User: The target is a YlbF family regulator from Aciduliprofundum: MTKEDILNKAKELGKALKESDEYKELVEAEKALNEDEETQKLLNDYNAKAQEIQLRQMTGENVNDSMMELQDLEKKIMDSESMKKYSQAEKNFKELIESANQAIVDAMEEEEQKE

The starting binder is a nanobody, numbered sequentially along its chain: EVQLVESGGGLVQAGGFLRLSCELRGSVLNSGFMAWFRQAPGKEREFVAGMSFFQSYAEFVKGRFTISRDNAKSTVYLQMSSLKPEDTAIYFCARDVFSGPSTDPLDYSYWGRGTQVTVSS

Backbone model:
């Protein structure tokens, strides 16, 4: 079996992963997150605060109050339903990828069990 | 075609600052994890900072570097301050779509060509 044959099988796996329930749920969750205007506003506020902190650190200013505001924004974002759904879908898809990797290892390890 | 384009490197005196930029072309910044790695001569590539929706930093950063993003420009920034000669390295931008946050360079599918940062004493 050539290297190119092995790479073609890997591409087939990639296509299968795109057809998985986990990937479809991840795509749907990303769309819902992008359409959640309240959460998107919070994400924009978070990024703006992070940039503000960055500039103030350059001048040696104390940024403790702004860092606390950043933490509060993060908490609000993580409490949103669209972000929770996205985080769970991302975790589920990552677990699928890890299971696929484990299946590869298991197939190779069966040959090793003939000791 | 997904591309990562770094800029902003250069030569700076110790205690100085630089701002690195990584522009994502051929995709949208909303999803996936963007990270900065660095590689000094004779050393392995090491994680510096990363961001998807939230910031993540290596411990050696100790508040000296800040990562941020601008969605309208599809760009992630690394603001570097209090630079030390030990920070001298090629800084690489990397992107991962599948694994989420990771400090392992092997988890990243896309890499920029790097930008040189040199900190003189």

Reply: Every structure and outcome here is a computed prediction, with no binding measured.

User: The first mutant has M51N and F53Y in the binder's CDR2. M51 grazes the target's N47, while F53 packs against its L33, L43, M83 and Y86. What happens?

Reply: It ranks worse and has no reliable pose, so the starting design remains the incumbent. A tyrosine hydroxyl may be unwelcome in that largely hydrophobic patch, though M51N could also contribute.

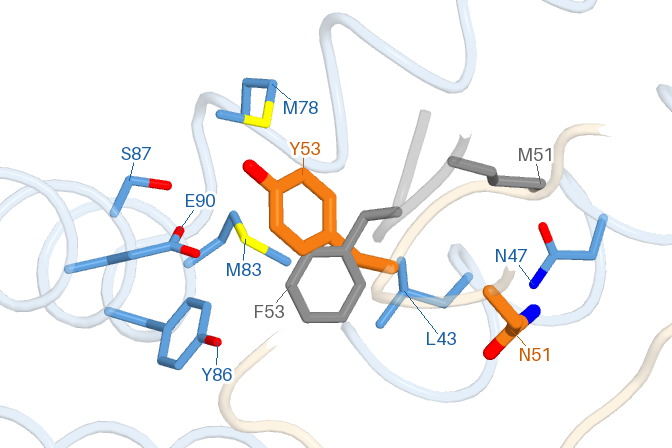
Binder substitutions F53Y and M51N near the target's L43, N47, M83 and Y86, with old side chains gray, new ones orange and target residues blue. Each close-up shows one of several predicted models, with close polar atoms joined by dashes; the description keeps to bonds found in a majority of the models.

User: What about N30S in CDR1 with Q55P in CDR2? N30 brushes the target's E30 and N34, and Q55 its Y46 and A50.

Reply: The pair is predicted to stabilize the complex, and this mutant becomes the incumbent. The pose shifts: S30 makes a backbone hydrogen bond to the target's E30, P55 lightly touches its Y46 and N47, and the binder's L29 now rests on its L26, V27 and E30. A smaller serine may let CDR1 settle closer, or proline may stiffen CDR2 usefully.

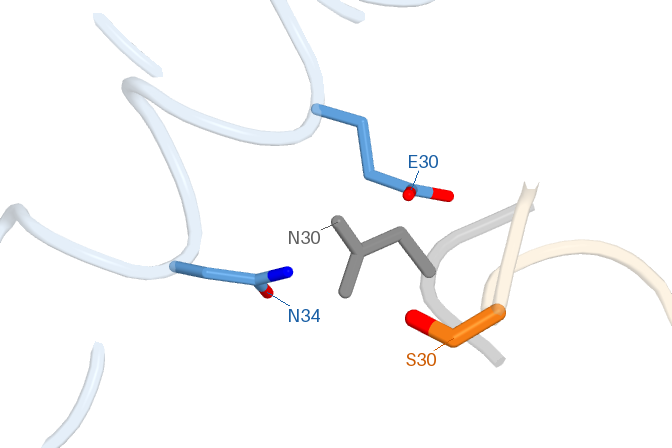
N30S by the target's E30 and N34, with the old binder overlaid on the new pose.

User: Next come V28T and Y57Q. V28 in CDR1 leans on the target's V27, and Y57 in CDR2 both packs against and hydrogen-bonds to its Q54.

Reply: Predicted affinity is far lower, with no dependable pose, so both are dropped. Threonine puts a hydroxyl into a greasy contact, and glutamine can hydrogen-bond but lacks tyrosine's broad ring. Either could be costly.

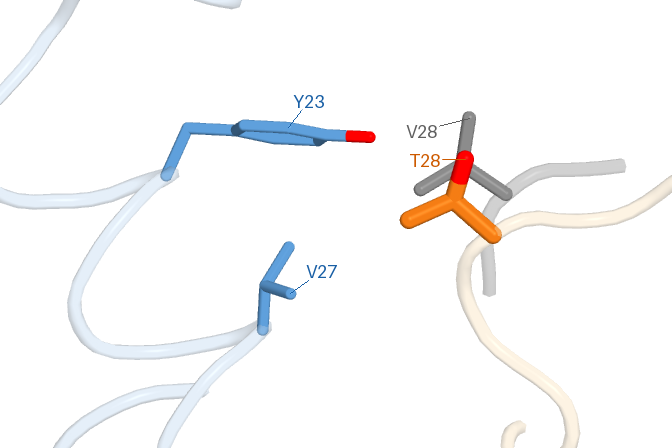
V28T beside the target's Y23 and V27.

User: And L29G, S30G and V97G? L29 covers the target's L26, V27 and E30, S30 bonds to that glutamate through the backbone, and V97 in CDR3 has no steady contact.

Reply: This mutant comes out far behind in the prediction and cannot be placed confidently. The glycines remove leucine's packing surface and probably loosen both loops.

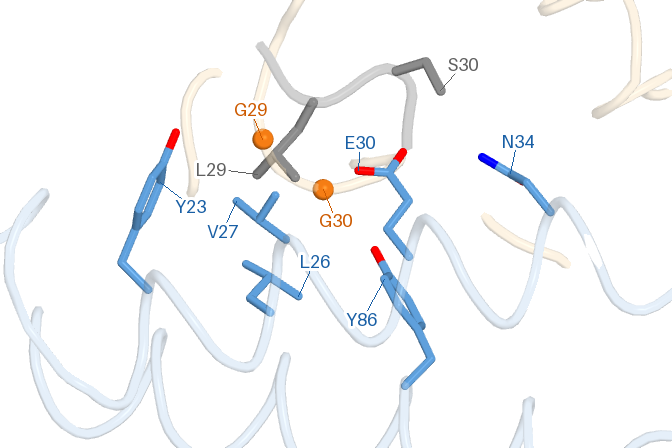
L29G and S30G facing the target's L26, V27 and E30.

User: How do F54L, Y57L and F98Y fare? F54 in CDR2 sits against the target's Y46, E74, I77 and M78, Y57 engages its Q54, and F98 in CDR3 lies on its F93.

Reply: They are predicted to destabilize the complex greatly, leaving its geometry uncertain. Leucine stays hydrophobic but cannot reproduce a flat ring or tyrosine's hydrogen bond, while F98Y adds polarity to an aromatic contact. Their effects cannot be separated.

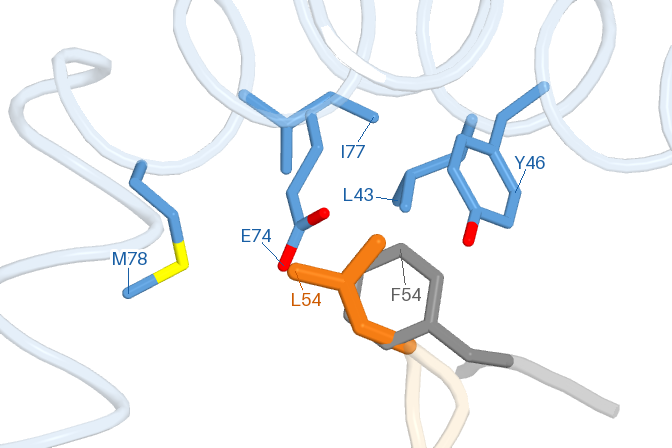
F54L among the target's Y46, E74, I77 and M78.

User: Consider G32P, M51E and F54V. G32 in CDR1 just reaches the target's Y86, M51 skims its N47, and F54 occupies the patch around its I77.

Reply: The mutant ranks far worse, without a credible pose. Valine may be too short to fill that patch, glutamate adds negative charge against an acidic target, and proline could distort CDR1.

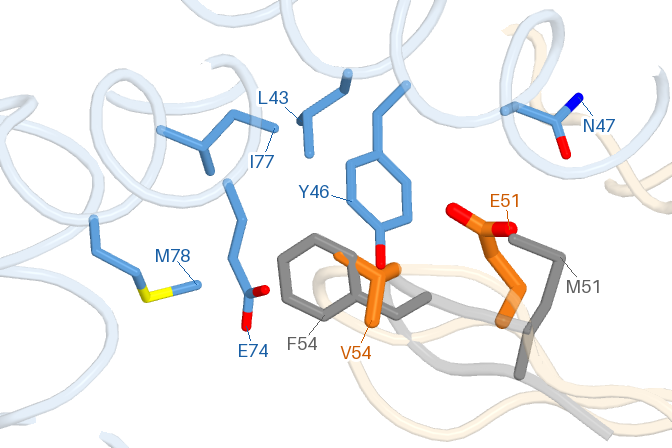
F54V and M51E near the target's Y46, N47, I77 and M78.

User: What of F53G, F98L and S99N? F53 covers the patch around the target's L43, F98 meets its F93, and S99 in CDR3 grazes its K94.

Reply: Predicted affinity falls steeply, and no clear binding mode emerges. The likeliest cost is losing both rings, especially as glycine leaves no side chain to cover the hydrophobic surface under F53.

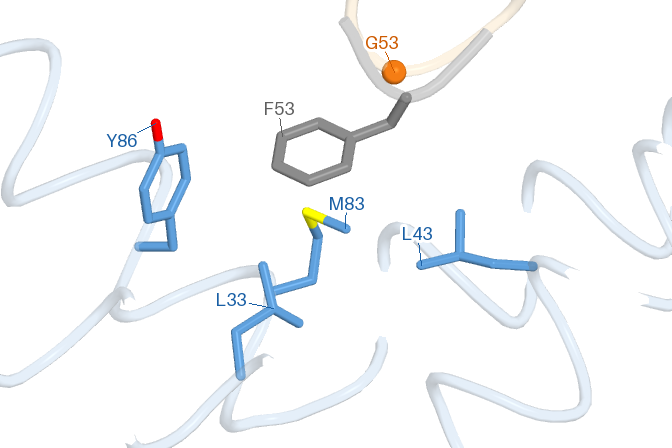
F53G overlaid on the earlier pose, with the target's L33, L43, M83 and Y86.

User: Now V28T is paired with S31R in CDR1. V28 touches the target's V27. S31 packs against and hydrogen-bonds to its E30 and Y86, including a backbone bond to E30.

Reply: This one comes out behind in the prediction, and the incumbent stays. R31 keeps the backbone bond and forms a salt bridge with the target's E30, and F98 reaches its I97. However, the target's Y86 loses its contact with position 31, T28 only brushes the glutamate, and the binder's L29 loses its packing. The salt bridge apparently cannot repay those losses. Since V28T allows a pose here, Y57Q looks the more suspect half of their earlier pairing.

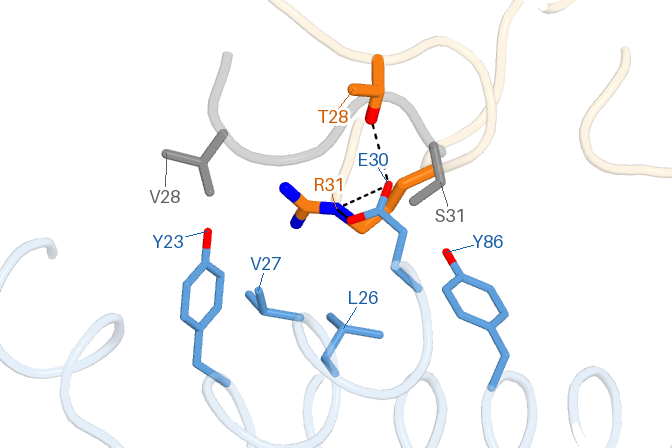
S31R and V28T beside the target's V27, E30 and Y86.

User: What do L29F and F54Y do? L29 nestles against the target's L26, V27 and E30, and F54 against its Y46, E74, I77 and M78.

Reply: A large destabilization is predicted, with no trustworthy pose. Both side chains grow, so crowding is plausible, and the new hydroxyl at 54 may lack a partner.

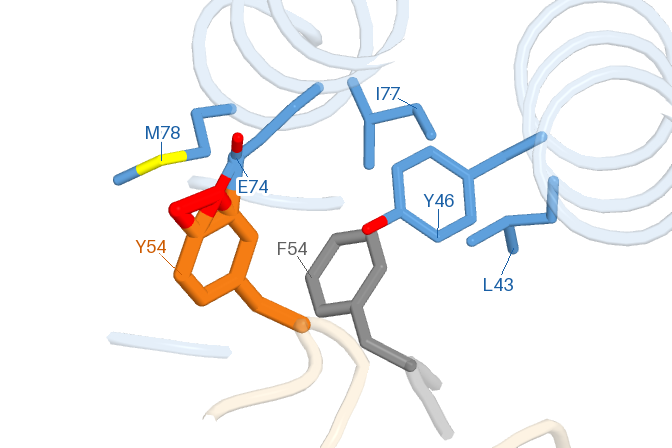
F54Y with the target's Y46, E74, I77 and M78.

User: Take P55Q with F98G. P55 lightly contacts the target's Y46 and N47, and F98 packs against its F93.

Reply: It ranks far below the incumbent, and its placement is unresolved. The starting design holds a pose with Q55, so stripping the ring from 98 is the more probable cause.

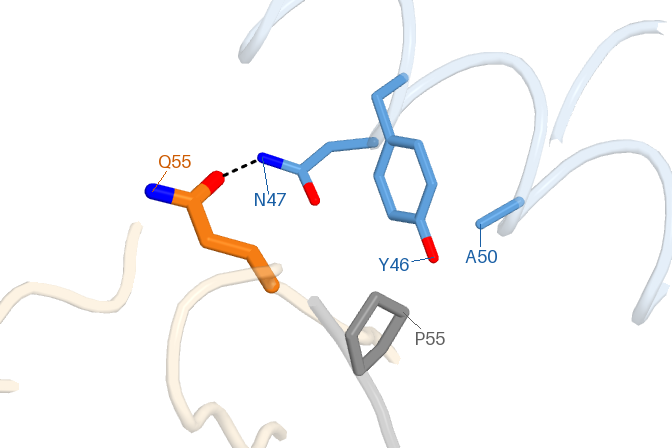
P55Q near the target's Y46, N47 and A50.

User: How about F53L and Y57Q? F53 contacts the target's L33, L43, M83 and Y86, while Y57 pairs with its Q54.

Reply: Predicted affinity is much lower, and the complex has no settled arrangement. Hydrophobicity alone may not suffice at 53, but Y57Q also appears in an earlier heavy loss, so leucine cannot be judged separately.

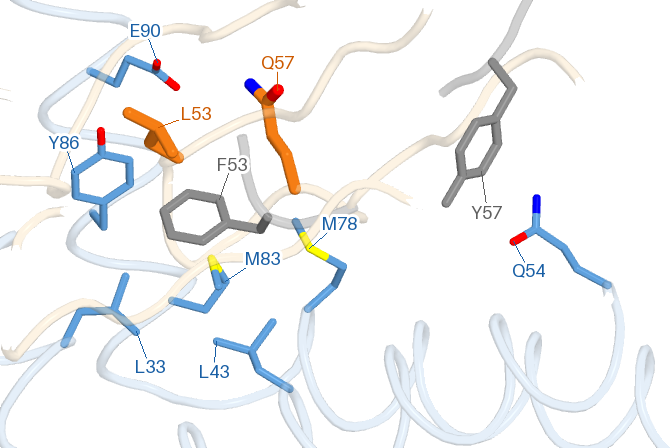
F53L and Y57Q overlaid on the earlier pose, with the target's L33, L43, Q54 and Y86.

User: And S30G with V97T? S30 has its backbone bond to the target's E30, and V97 makes no lasting contact.

Reply: The prediction puts this mutant far behind, without a reliable pose. The contacts do not explain that well, since glycine can still make backbone bonds. Extra flexibility in CDR1 or added polarity in CDR3 might disturb the loops' shapes.

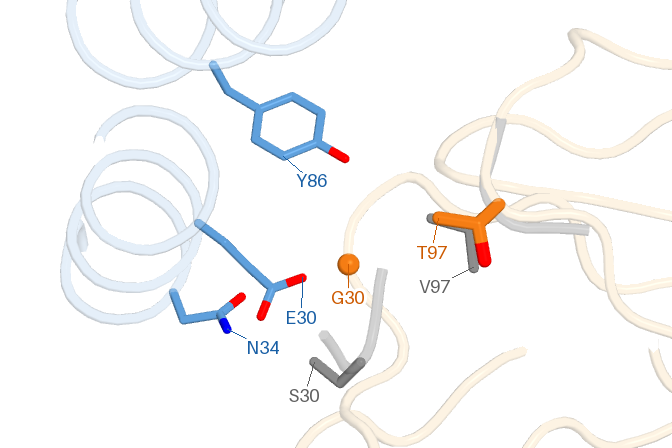
S30G and V97T overlaid on the earlier pose, with the target's E30, N34 and Y86.

User: Another mutant combines V28Y, S30N and F98Q. V28 rests on the target's V27, S30 bonds to its E30, and F98 lies against its F93.

Reply: These are predicted to destabilize the complex severely, and no pose is convincing. N30 merely restores the starting residue, which points toward the bulky tyrosine at 28 or the polar glutamine replacing a ring at 98.

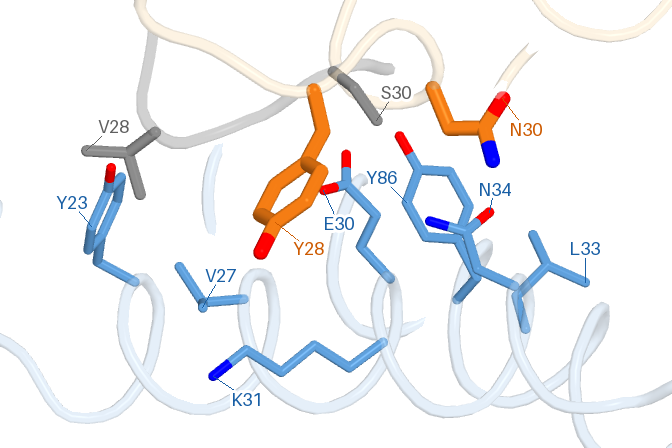
S30N and V28Y overlaid on the earlier pose, with the target's Y23, V27, E30 and N34.

User: What happens with S31T and G100D? S31 hydrogen-bonds to and packs against the target's E30 and Y86, and G100 in CDR3 skims its K94.

Reply: Predicted affinity is about unchanged, so the incumbent is kept. T31 retains the packing but loses the hydrogen bonds. D100 forms a salt bridge with the target's K94, yet sits near its like-charged E90. The binder's S30 gains a hydrogen bond to the target's E30, F54 reaches its L43 and F98 its E90, while the binder's L29 loses its packing. Gains and losses seem to cancel.

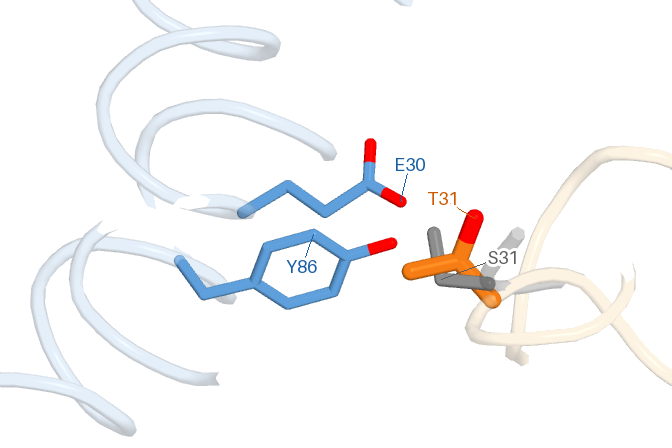
S31T beside the target's E30 and Y86.

User: Suppose S31T comes with F54I instead. S31 engages the target's E30 and Y86, and F54 its Y46, E74, I77 and M78.

Reply: That ranks far worse, with no well-defined pose. S31T is tolerated in the previous mutant, so F54I is the likely cause. Branched isoleucine probably cannot span the surface that a flat phenyl ring covers.

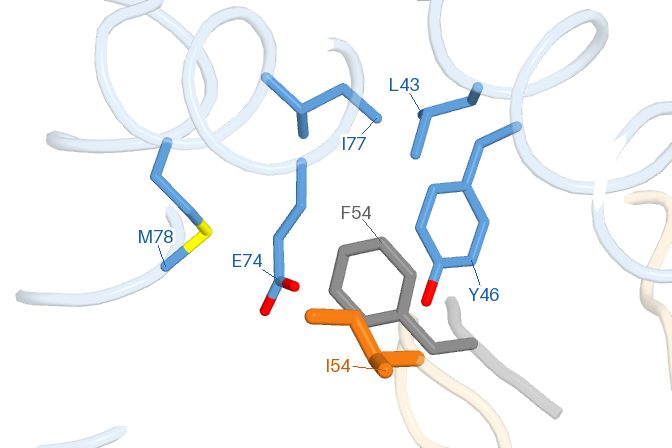
F54I among the target's Y46, E74, I77 and M78.

User: What about V28I, G32S and Y57L? V28 meets the target's V27, G32 brushes its Y86, and Y57 packs and hydrogen-bonds with its Q54.

Reply: The mutant comes out far behind, and the prediction cannot place it firmly. Leucine gives up both the ring and the hydroxyl at 57, although the added bulk at 28 or 32 could also strain CDR1.

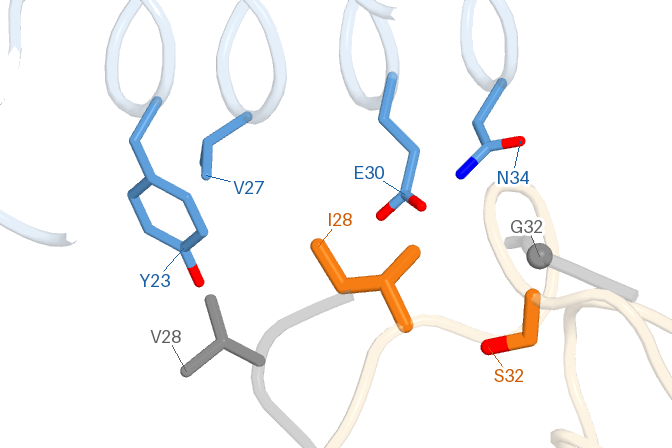
V28I and G32S overlaid on the earlier pose, with the target's Y23, V27, E30 and N34.

User: And S30F with Y57P? S30 makes the backbone bond to the target's E30, and Y57 lies against its Q54.

Reply: Predicted affinity drops sharply, leaving no dependable pose. Phenylalanine may crowd the close approach of CDR1, while proline removes tyrosine's contacts and could bend the strand leaving CDR2.

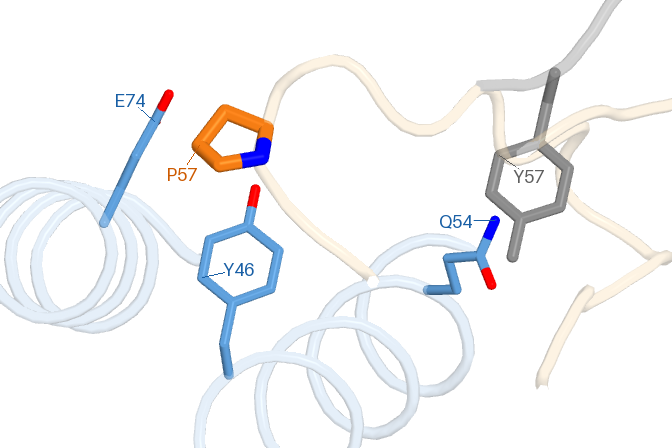
Y57P overlaid on the earlier pose, with the target's Y46, Q54 and E74.

User: How do F54H and G100E fare? F54 packs against the target's Y46, E74, I77 and M78, and G100 grazes its K94.

Reply: They rank far worse, and the binding mode is unclear. An acidic residue at 100 is tolerated earlier, which casts suspicion on histidine. Its ring is smaller and more polar, probably a poor match for the target's I77 and M78.

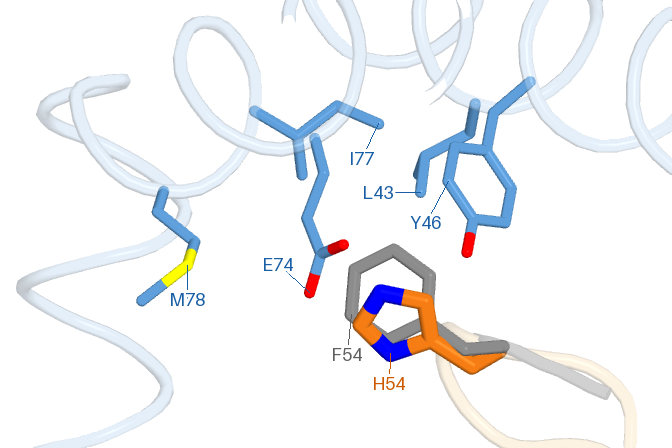
F54H with the target's Y46, E74, I77 and M78.

User: What about D96R, V97L and D104N, all in CDR3? None of the old residues touches the target steadily.

Reply: The trio is predicted to stabilize the complex greatly, and this mutant becomes the incumbent. R96 and N104 still make no steady contact, and L97 only brushes the target's F93 and I97. Elsewhere, F98 gains packing against its E90 and I97, and L29 against its Y23, though S31 loses the hydrogen bond to its Y86. The substitutions may reshape CDR3 so that F98 seats better, and the more positive charge may suit this acidic target. No single one can be credited.

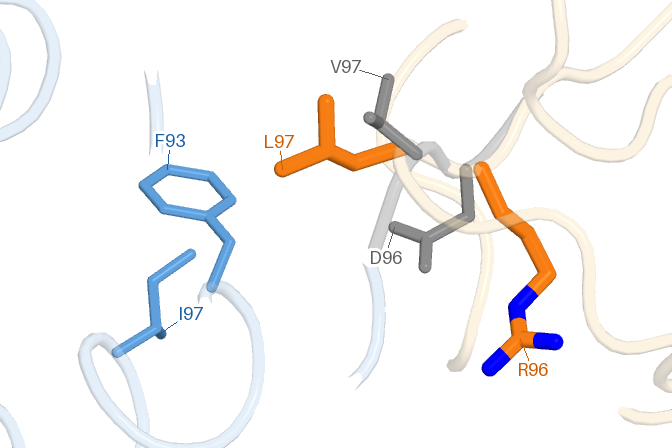
V97L and D96R, shown with the target's F93 and I97.

User: Which design is best overall?

Reply: That last mutant, carrying N30S, Q55P, D96R, V97L and D104N, ranks far better than the start, with a moderately confident predicted interface.

Its sequence is: EVQLVESGGGLVQAGGFLRLSCELRGSVLSSGFMAWFRQAPGKEREFVAGMSFFPSYAEFVKGRFTISRDNAKSTVYLQMSSLKPEDTAIYFCARRLFSGPSTNPLDYSYWGRGTQVTVSS

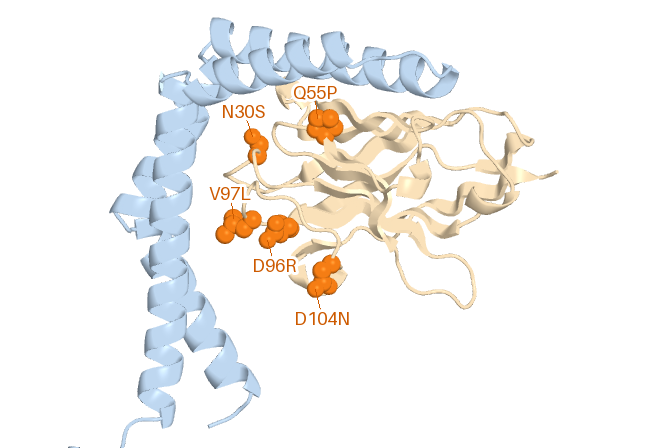
The final complex, with the target pale blue, the binder pale orange and side chains that differ from the start as orange spheres.

User: What does this target want from a binder?

Reply: The predictions favor aromatic side chains spread across its helices. The binder's F53 covers the target's L33, L43, M83 and Y86, and F54 covers its L43, Y46, E74, I77 and M78. F98 rests on its E90, F93, K94 and I97, while Y57 offers a ring and a hydrogen bond to its Q54. Every mutant altering one of these rings ranks worse, though always alongside other substitutions. The case is strongest at 54, where aliphatic and more polar replacements all fare badly.

In CDR1, the predictions favor moderately sized hydrophobic residues, V28 and L29, against the target's Y23 to V27 stretch, followed by small serines at 30 and 31 that hydrogen-bond to its E30. The binder's S99 similarly bonds to the target's E90, and framework T66 packs against its Q51. Proline at 55 and a less acidic CDR3 with leucine at 97 belong to the favored combinations.

The predictions argue against trading away the rings, putting glycines into the contact loops, or gaining a salt bridge at the expense of packing and hydrogen bonds.